The target is the MTTase N-terminal domain of tRNA-2-methylthio-N(6)-dimethylallyladenosine synthase from Aquifex aeolicus.

Target sequence: KKFFIKTFGCQMNFNDSERIRGLLKTIGYEQTDNWEEADLIILNTCTIREKPDQKVLSHLGEYKKIKEKNPKALIAVAGCLAQRTGWELVKKAPVIDIMFSSFNMHQLPELINQAQA

Starting minibinder sequence: SIREVIRLFRIFLNFSLRSAEARRRANRAFNRAEGDDDEQIDVAEDQLDNLTEEQQDIFLEFLEEEREEASGRERRLYSKAIRRFRRFRRRRQ

Predicted complex (target, then binder):
């Protein structure tokens, strides 16, 4: 299984991306630099500014094409999200399979298992 | 569709619930109700207790929006869900 991670914005997001990489490696994922090869795509973004980031939506539009060739591929969005912003993002991008924040990031393996069920 | 709304609600719950046990219980309940829209709505109602009033309002607003775009059986399912969730809210006041 391969994962691709796209990290947006601040230094805190880059630190979170390192933690995400570590967690995914413990459950057998290998990192790829080519999203087209991935079984899991993660967008690590900061959307706490009270509205969905247009860069996130644009990248989701690009990455969702992976599901045409690999319907089991998962797309996850991580970041510090306000509750209303999270709902609005999921409504605008129903391709999202998983959404998590820094406070429940350690539970990512469980979230992956749930999304695969 | 109601199935898509339930899928989105589950993503929201995984984001919102802090307890791993609460998430596992919710996910098992939804999995057992797979294929049965009425049971899925029952499970969703049970999860409202784990949400804040603001989170419940956001979900109700979403259900109302989806009902306005739905017709026939799906519209009736949305109406039923909205009535049940509003009744839940009155009991918790």
């Amino acid at each position: 299984k391969k994962f691709f991670i796209k990290t947006f914005g601040c230094q805190m997001n880059f630190n979170d991306s390192e933690r995400i990489r570590g967690l995914l490696k413990t459950i057998g994922y290998e990192q790829t630099d080519n999203w087209e090869e991935a079984d899991l795509i993660i967008l690590n973004t900061c959307t706490i500014r009270e509205k969905p980031d247009q860069k996130v939506l644009s990248h989701l539009g690009e990455y969702k094409k992976i599901k045409e060739k690999n319907p089991k591929a998962l797309i996850a969005v991580a970041g510090c999200l306000a509750q209303r912003t999270g709902w609005e993002l999921v409504k605008k991008a129903p391709v999202i399979d998983i959404m998590f924040s820094s406070f429940n990031m350690h539970q990512l393996p469980e979230l992956i298992n749930q999304a695969q069920a | 569709s109601i199935r898509e709304v339930i899928r989105l609600f589950r993503i929201f719950l995984n984001f919102s619930l802090r307890s791993a046990e609460a998430r596992r219980r919710a996910n098992r309940a939804f999995n057992r109700a797979e294929g049965d829209d009425d049971e899925q709505i029952d499970v969703a109602e049970d999860q409202l207790d784990n949400l804040t009033e603001e989170q419940q309002d956001i979900f109700l607003e979403f259900l109302e929006e989806e009902r306005e775009e739905a017709s026939g059986r799906e519209r009736r399912l949305y109406s039923k869900a909205i009535r049940r969730f509003r009744r839940f809210r009155r009991r918790r006041q």

Every structure and binding outcome here is a prediction from a modelled interface, not a measurement.

## Candidate 1: F12Y

In helix 1 of the binder, F12 rests against target W87, and F12Y adds a hydroxyl to its ring. The predicted hold on the target is about as tight as before. The model cannot place this candidate reliably, so the tyrosine's contacts are unknown. The starting design remains the template, the best design so far and the basis for the next candidate.

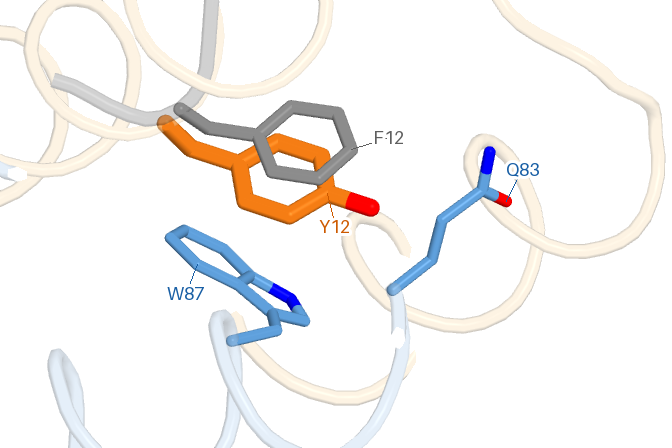
F12Y beside target Q83 and W87, with the old side chain in gray, the new one in orange and target residues in blue. In every panel, a dashed line is a polar contact in that particular model; the description keeps to bonds found in a majority of the models.

## Candidate 2: E65Y

Binder E65, in helix 4, forms a salt bridge with target K91. Following E65Y, predicted binding is reduced. No dependable pose emerges, but a neutral tyrosine cannot pair charges with lysine, so loss of the bridge is the likely cost. The template keeps E65.

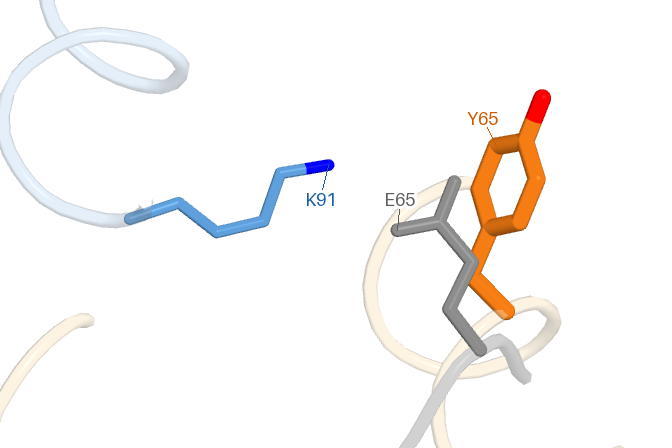
E65Y beside target K91.

## Candidate 3: R10L+R18M

This candidate exchanges two binder arginines for hydrophobic residues. R10, in helix 1, has no consistent target contact, while loop residue R18 lies against target F103. Predicted engagement of the target wanes, and neither replacement is kept. The binding geometry is uncertain. Arginine may suit the F103 ring better than methionine does, but that effect cannot be separated from R10L.

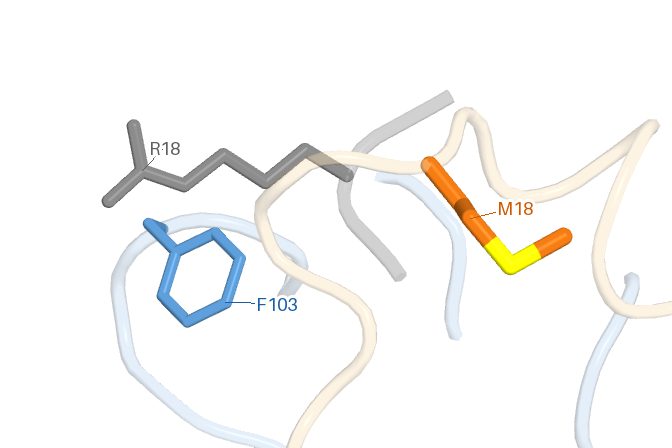
R18M near target F103, with the candidate overlaid on the template's pose.

## Candidate 4: R7L+Q55K

Binder R7, in helix 1, hydrogen-bonds to the backbone of target P94 and I96. Binder Q55, in helix 4, touches and hydrogen-bonds to target Q83. Swapped into the template, R7L+Q55K impairs predicted binding and is dropped. The model settles on no clear arrangement. A leucine side chain cannot donate hydrogen bonds to the target backbone, which is a plausible cost, although the lysine may also contribute.

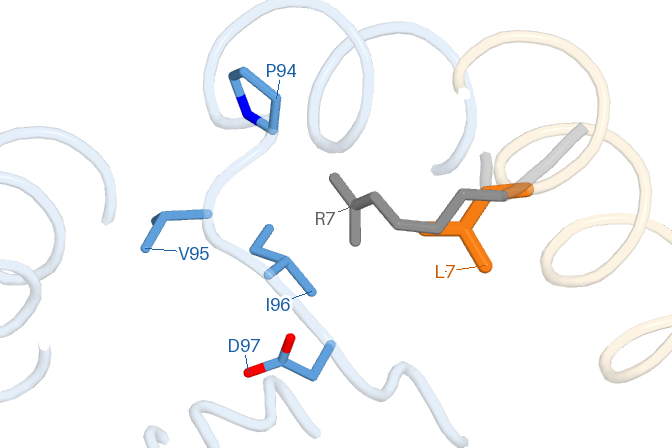
R7L near target P94, V95, I96 and D97, with the candidate overlaid on the template's pose.

## Candidate 5: F15Y+R23M

Binder F15, in helix 1, sits among target L81, Q83, M99 and F100, and binder R23, in helix 2, touches and hydrogen-bonds to target Q107. With F15Y+R23M, the predicted hold on the target is tighter, and this candidate becomes the template.

Y15 contacts target M99, F100 and S101, while M23 spreads across target Q107, E110 and L111. Tyrosine may preserve aromatic packing while offering a polar tip to the nearby loops, and flexible methionine may suit the nonpolar surface of L111. Neither replacement can be credited alone.

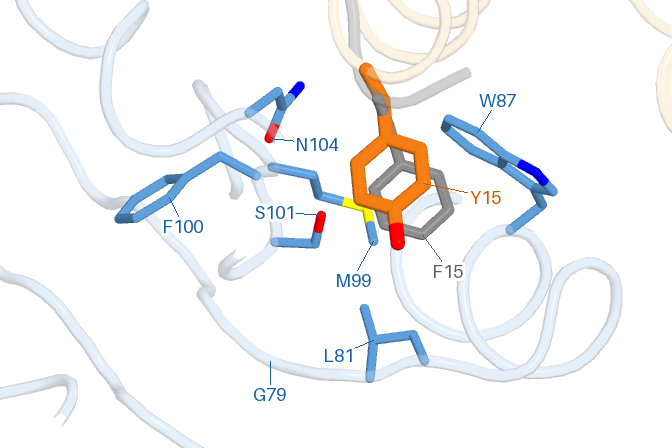
F15Y among target G79, L81, W87, M99, F100, S101 and N104.

## Candidate 6: M23Y+E61L

Binder M23 lies across target Q107, E110 and L111, and binder E61, in helix 4, forms a salt bridge with target R84. Following M23Y+E61L, predicted binding is reduced, so the template stands.

Y23 touches target E110 and L111 and hydrogen-bonds to the E110 backbone, but L61 finds no lasting partner. Elsewhere, binder R24 loses its packing against target E110, as does binder I58 against target Q83. The missing salt bridge, a shift caused by the bulkier ring, or both may outweigh the new hydrogen bond.

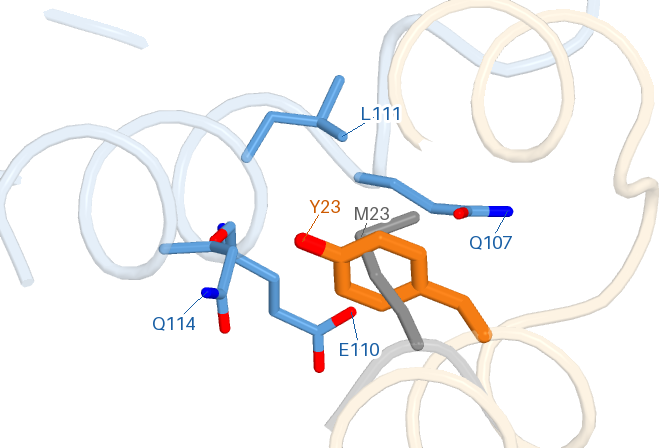
M23Y beside target Q107, E110, L111 and Q114.

## Candidate 7: Q55L+E65W

Both replacements put hydrophobic side chains on binder helix 4, where Q55 touches and hydrogen-bonds to target Q83 and E65 pairs with target K91. Predicted engagement wanes sharply, and the pair is discarded. The modelled complex is too uncertain to supply contacts. As with E65Y, an aromatic ring removes the charge that complements K91, and leucine may also be a poor neighbor for the polar Q83.

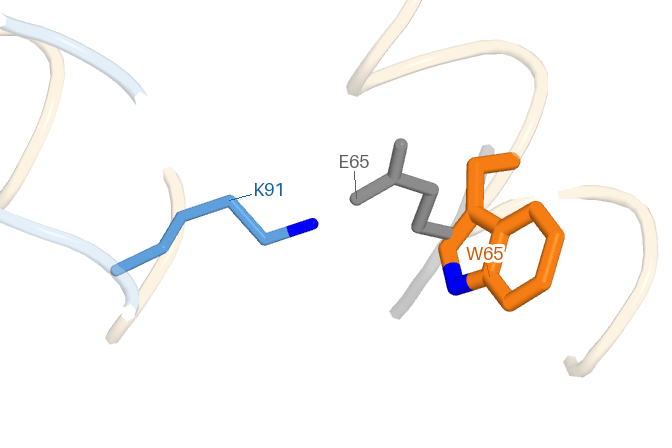
E65W beside target K91.

## Candidate 8: I11Q+E54R

Binder I11, in helix 1, nestles against target V90, D97 and M99, while binder E54, in helix 4, touches target Q83. Introduced into the template, I11Q+E54R severely impairs predicted binding and is not retained. No trustworthy pose is available. Glutamine probably suits the nonpolar V90 and M99 less well than isoleucine does, but the charge reversal at binder position 54 could matter too.

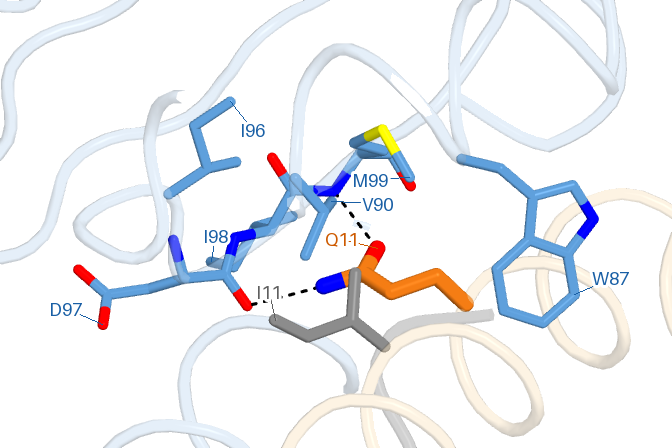
I11Q among target W87, V90, I96, D97, I98 and M99.

## Candidate 9: S19L+E61Q

Binder loop residue S19 has no persistent target contact, whereas binder E61 pairs with target R84. With S19L+E61Q, the predicted hold is far looser, and the template is unchanged. The candidate's placement is unresolved. Glutamine has roughly the shape of glutamate without its charge, which points to the R84 salt bridge, as in candidate 6. The larger leucine might also disturb the binder's loop.

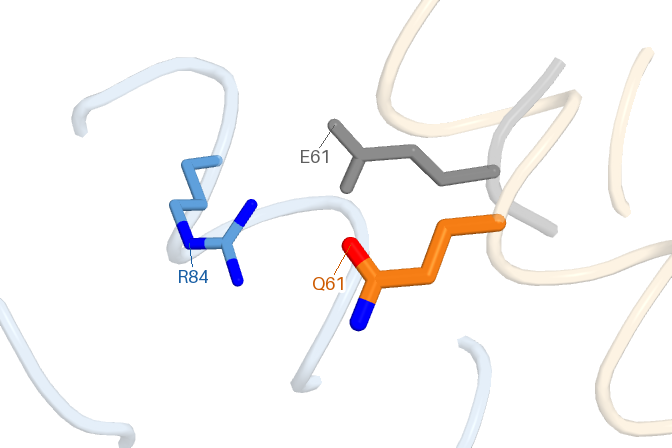
E61Q beside target R84.

## Candidate 10: L8Q

In the template, L8 of helix 1 leans on target V90. Following L8Q, predicted binding is enhanced, and the replacement is carried forward.

Q8 still touches V90 and now hydrogen-bonds to its backbone, while binder F9 gains contact with target W87. This single replacement accounts for the gain, probably because the glutamine's carbon chain maintains packing while its amide reaches a backbone group to which leucine cannot bond.

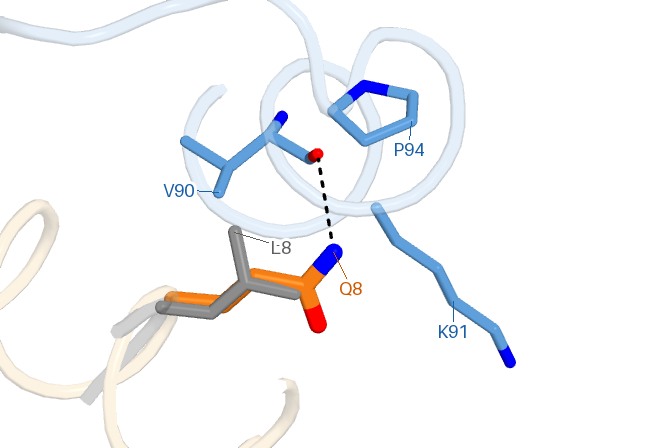
L8Q beside target V90, K91 and P94.

## Candidate 11: M23H+E65D

This candidate puts histidine in place of binder M23, which contacts target Q107, E110 and L111, and shortens binder E65, the partner of target K91. Predicted engagement wanes, so the template keeps both residues.

H23 hydrogen-bonds to Q107 and touches Q107 and L111, but no longer E110. D65 retains the salt bridge. The cost may lie in reduced packing at position 23 or in a less favorable reach for the shorter acid. As in candidate 6, a new hydrogen bond at position 23 does not guarantee a better design.

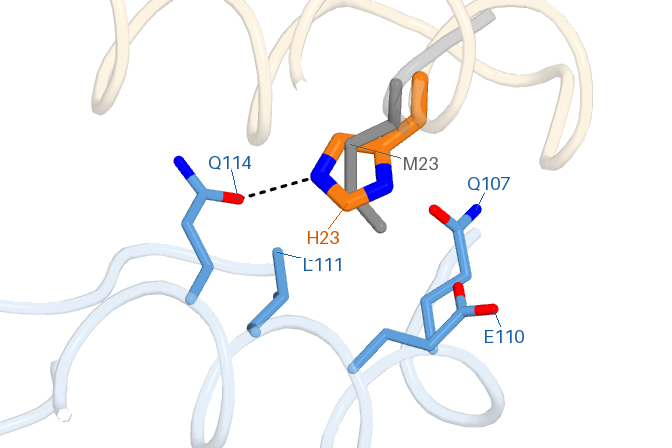
M23H beside target Q107, E110, L111 and Q114.

## Candidate 12: Y15N+I58M

In the current template, Y15 lies against target M99, F100 and S101 and hydrogen-bonds to the backbone of target G79 and L81, while its own backbone bonds to target N104. Binder I58, in helix 4, contacts target Q83, R84 and W87. Swapped in, Y15N+I58M impairs predicted binding and is set aside.

N15 keeps only the M99 contact and the bond to N104, and binder A20 loses touch with target Q107. M58 meets the same partners as isoleucine. The likelier cause is therefore an asparagine too short to fill the tyrosine's site, though the pair does not isolate it.

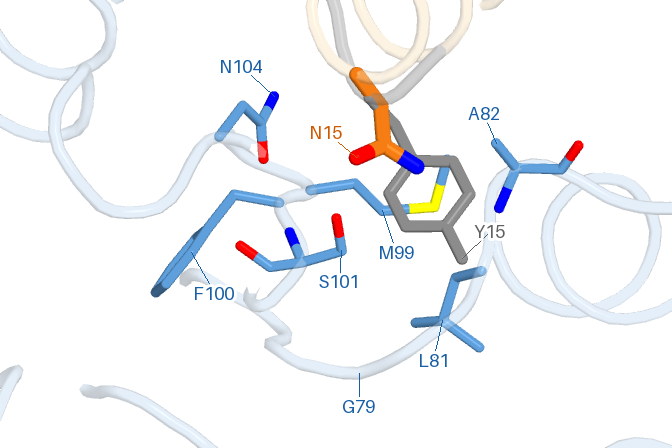
Y15N among target G79, L81, A82, M99, F100, S101 and N104.

## Candidate 13: R7F+N27H

Binder R7 hydrogen-bonds to the backbone of target P94 and I96, and binder N27, in helix 2, touches and hydrogen-bonds to target Q114. With R7F+N27H, the predicted hold is much looser, and neither replacement is adopted. New contacts cannot be assigned reliably. Like leucine in candidate 4, phenylalanine lacks the arginine's hydrogen-bond donors, which may explain part of the decline. The share due to histidine is unknown.

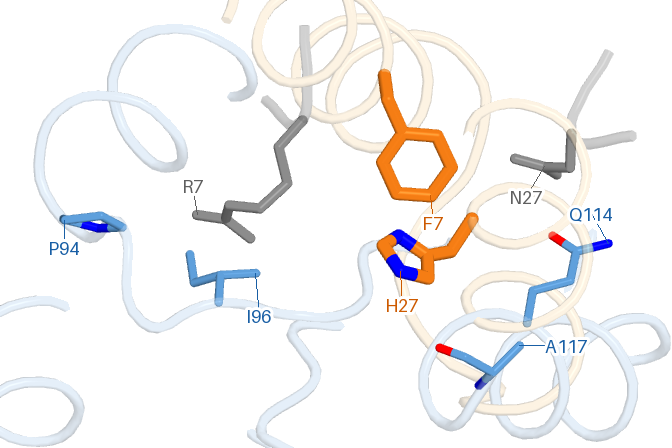
R7F and N27H with target P94, I96, Q114 and A117, the candidate overlaid on the template's pose.

## Candidate 14: F12Y+Q55E

Binder F12 now rests against target Q83 and W87, and binder Q55 touches and hydrogen-bonds to the same Q83. Following F12Y+Q55E, predicted binding is enhanced, and both replacements enter the template.

Y12 contacts target G86 and W87, while E55 stays against Q83 without the hydrogen bond. These contacts do not readily explain the gain. F12Y alone makes little difference in the starting design, so the benefit could come from Q55E, from the combination, or from tyrosine fitting better now that binder Q8 and Y15 are present.

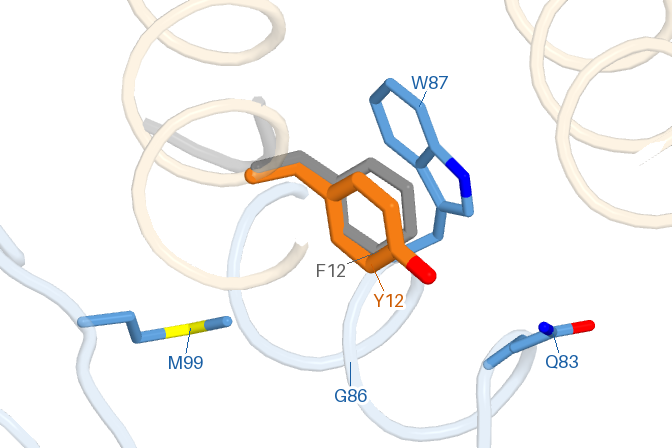
F12Y beside target Q83, G86, W87 and M99.

## Candidate 15: E55D+R92N

This candidate shortens binder E55, which touches target Q83, and removes the charge of binder R92, a helix 5 residue with no regular target contact. Predicted engagement intensifies, and the candidate becomes the template.

D55 keeps the Q83 contact and adds a hydrogen bond to target W87, while N92 remains without a partner. Binder Y12 gains contact with target M99, and binder E54 with Q83, although binder F9 leaves W87 and binder M23 leaves target E110. The shorter acid may be better placed to accept a bond from the tryptophan's ring NH, but an indirect effect of R92N cannot be excluded.

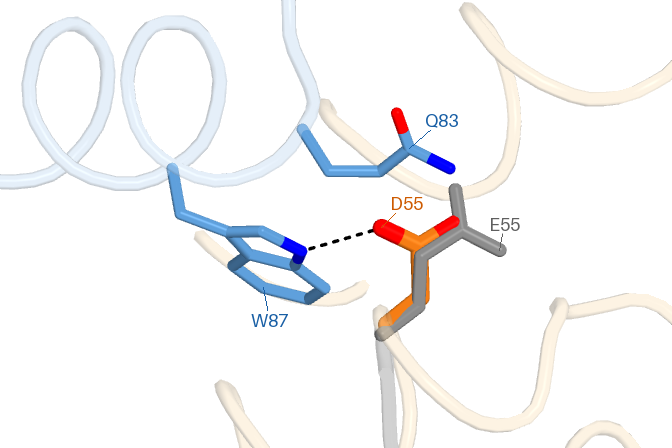
E55D beside target Q83 and W87.

## Candidate 16: Y15L+E65W

Binder Y15 contacts target M99, F100 and S101 and hydrogen-bonds with target N104 and the L81 backbone. Binder E65 pairs with target K91. Placed in the template, Y15L+E65W greatly impairs predicted binding and is rejected. The model yields no credible pose. Both positions lose features that are also missing from earlier unfavorable candidates, the ring and hydroxyl at 15 and the negative charge at 65, so either or both may be responsible.

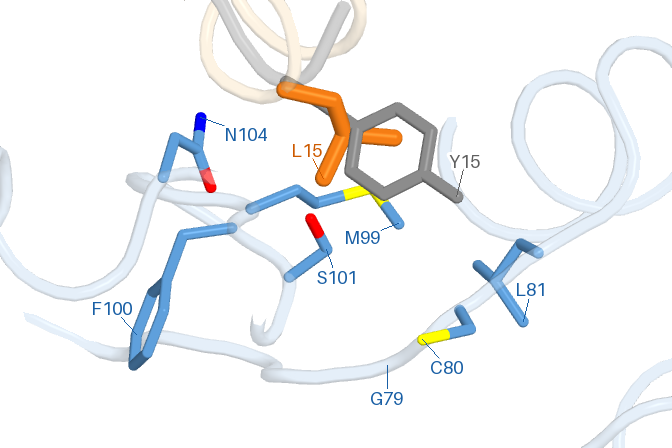
Y15L among target G79, C80, L81, M99, F100, S101 and N104.

## Candidate 17: F85V

Binder F85, in helix 5, makes no sustained contact with the target. With F85V, the predicted hold is neither appreciably tighter nor looser, and the template keeps F85. Valine also stays clear of the target, which probably explains the tolerance. Binder Y12 loses its contact with target M99 and binder N27 its hydrogen bond to target Q114, without an evident net cost.

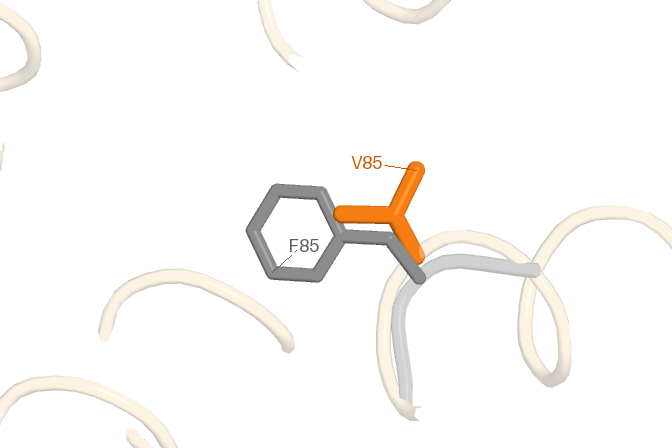
F85V, with no target residue close enough to be drawn.

## Final design

Candidate 15 is the best design overall, with far better predicted binding than the start and a confidently modelled interface. It carries L8Q+F12Y+Y15 in helix 1, the last arising from F15Y, together with R23M+Q55D+R92N.

Final sequence: SIREVIRQFRIYLNYSLRSAEAMRRANRAFNRAEGDDDEQIDVAEDQLDNLTEEDQDIFLEFLEEEREEASGRERRLYSKAIRRFRRFRRRNQ

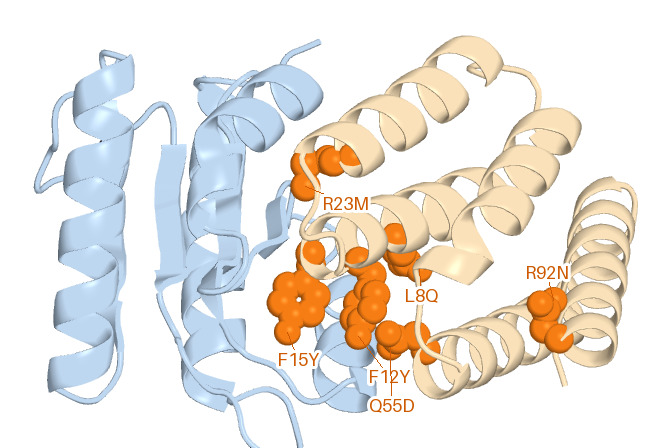
The whole final complex, with the target in pale blue, the binder in pale orange and side chains that differ from the start as orange spheres.

## What the target wants from a binder

On binder helix 1, the predictions favor nonpolar packing combined with hydrogen bonds to the target backbone. R7 bonds to target P94 and I96 and pairs with D97. Glutamine is preferred to leucine at position 8, beside target V90, while hydrophobic I11 covers target V90 and I96. An aromatic ring at 12 meets target W87, and tyrosine at 15 spans target M99 to S101 and reaches the L81 backbone.

On helix 4, they favor hydrophobic I58, F59 and F62 around target W87, bordered by acids: aspartate at 55 to hydrogen-bond to W87, and glutamates at 61 and 65 facing target R84 and K91. In the loop and helix 2, the favored design sets R18 against target F103, a flexible methionine at 23 against target Q107 and L111, and the N27 amide against target Q114.

The predictions argue against removing the charge at binder position 61 or 65, making position 7 hydrophobic or position 11 polar, shrinking the residue at 15, and putting a ring at 23. Of these preferences, only those for Q8 over leucine and E65 over tyrosine rest on single replacements. The others are inferred from paired replacements or from modelled contacts alone.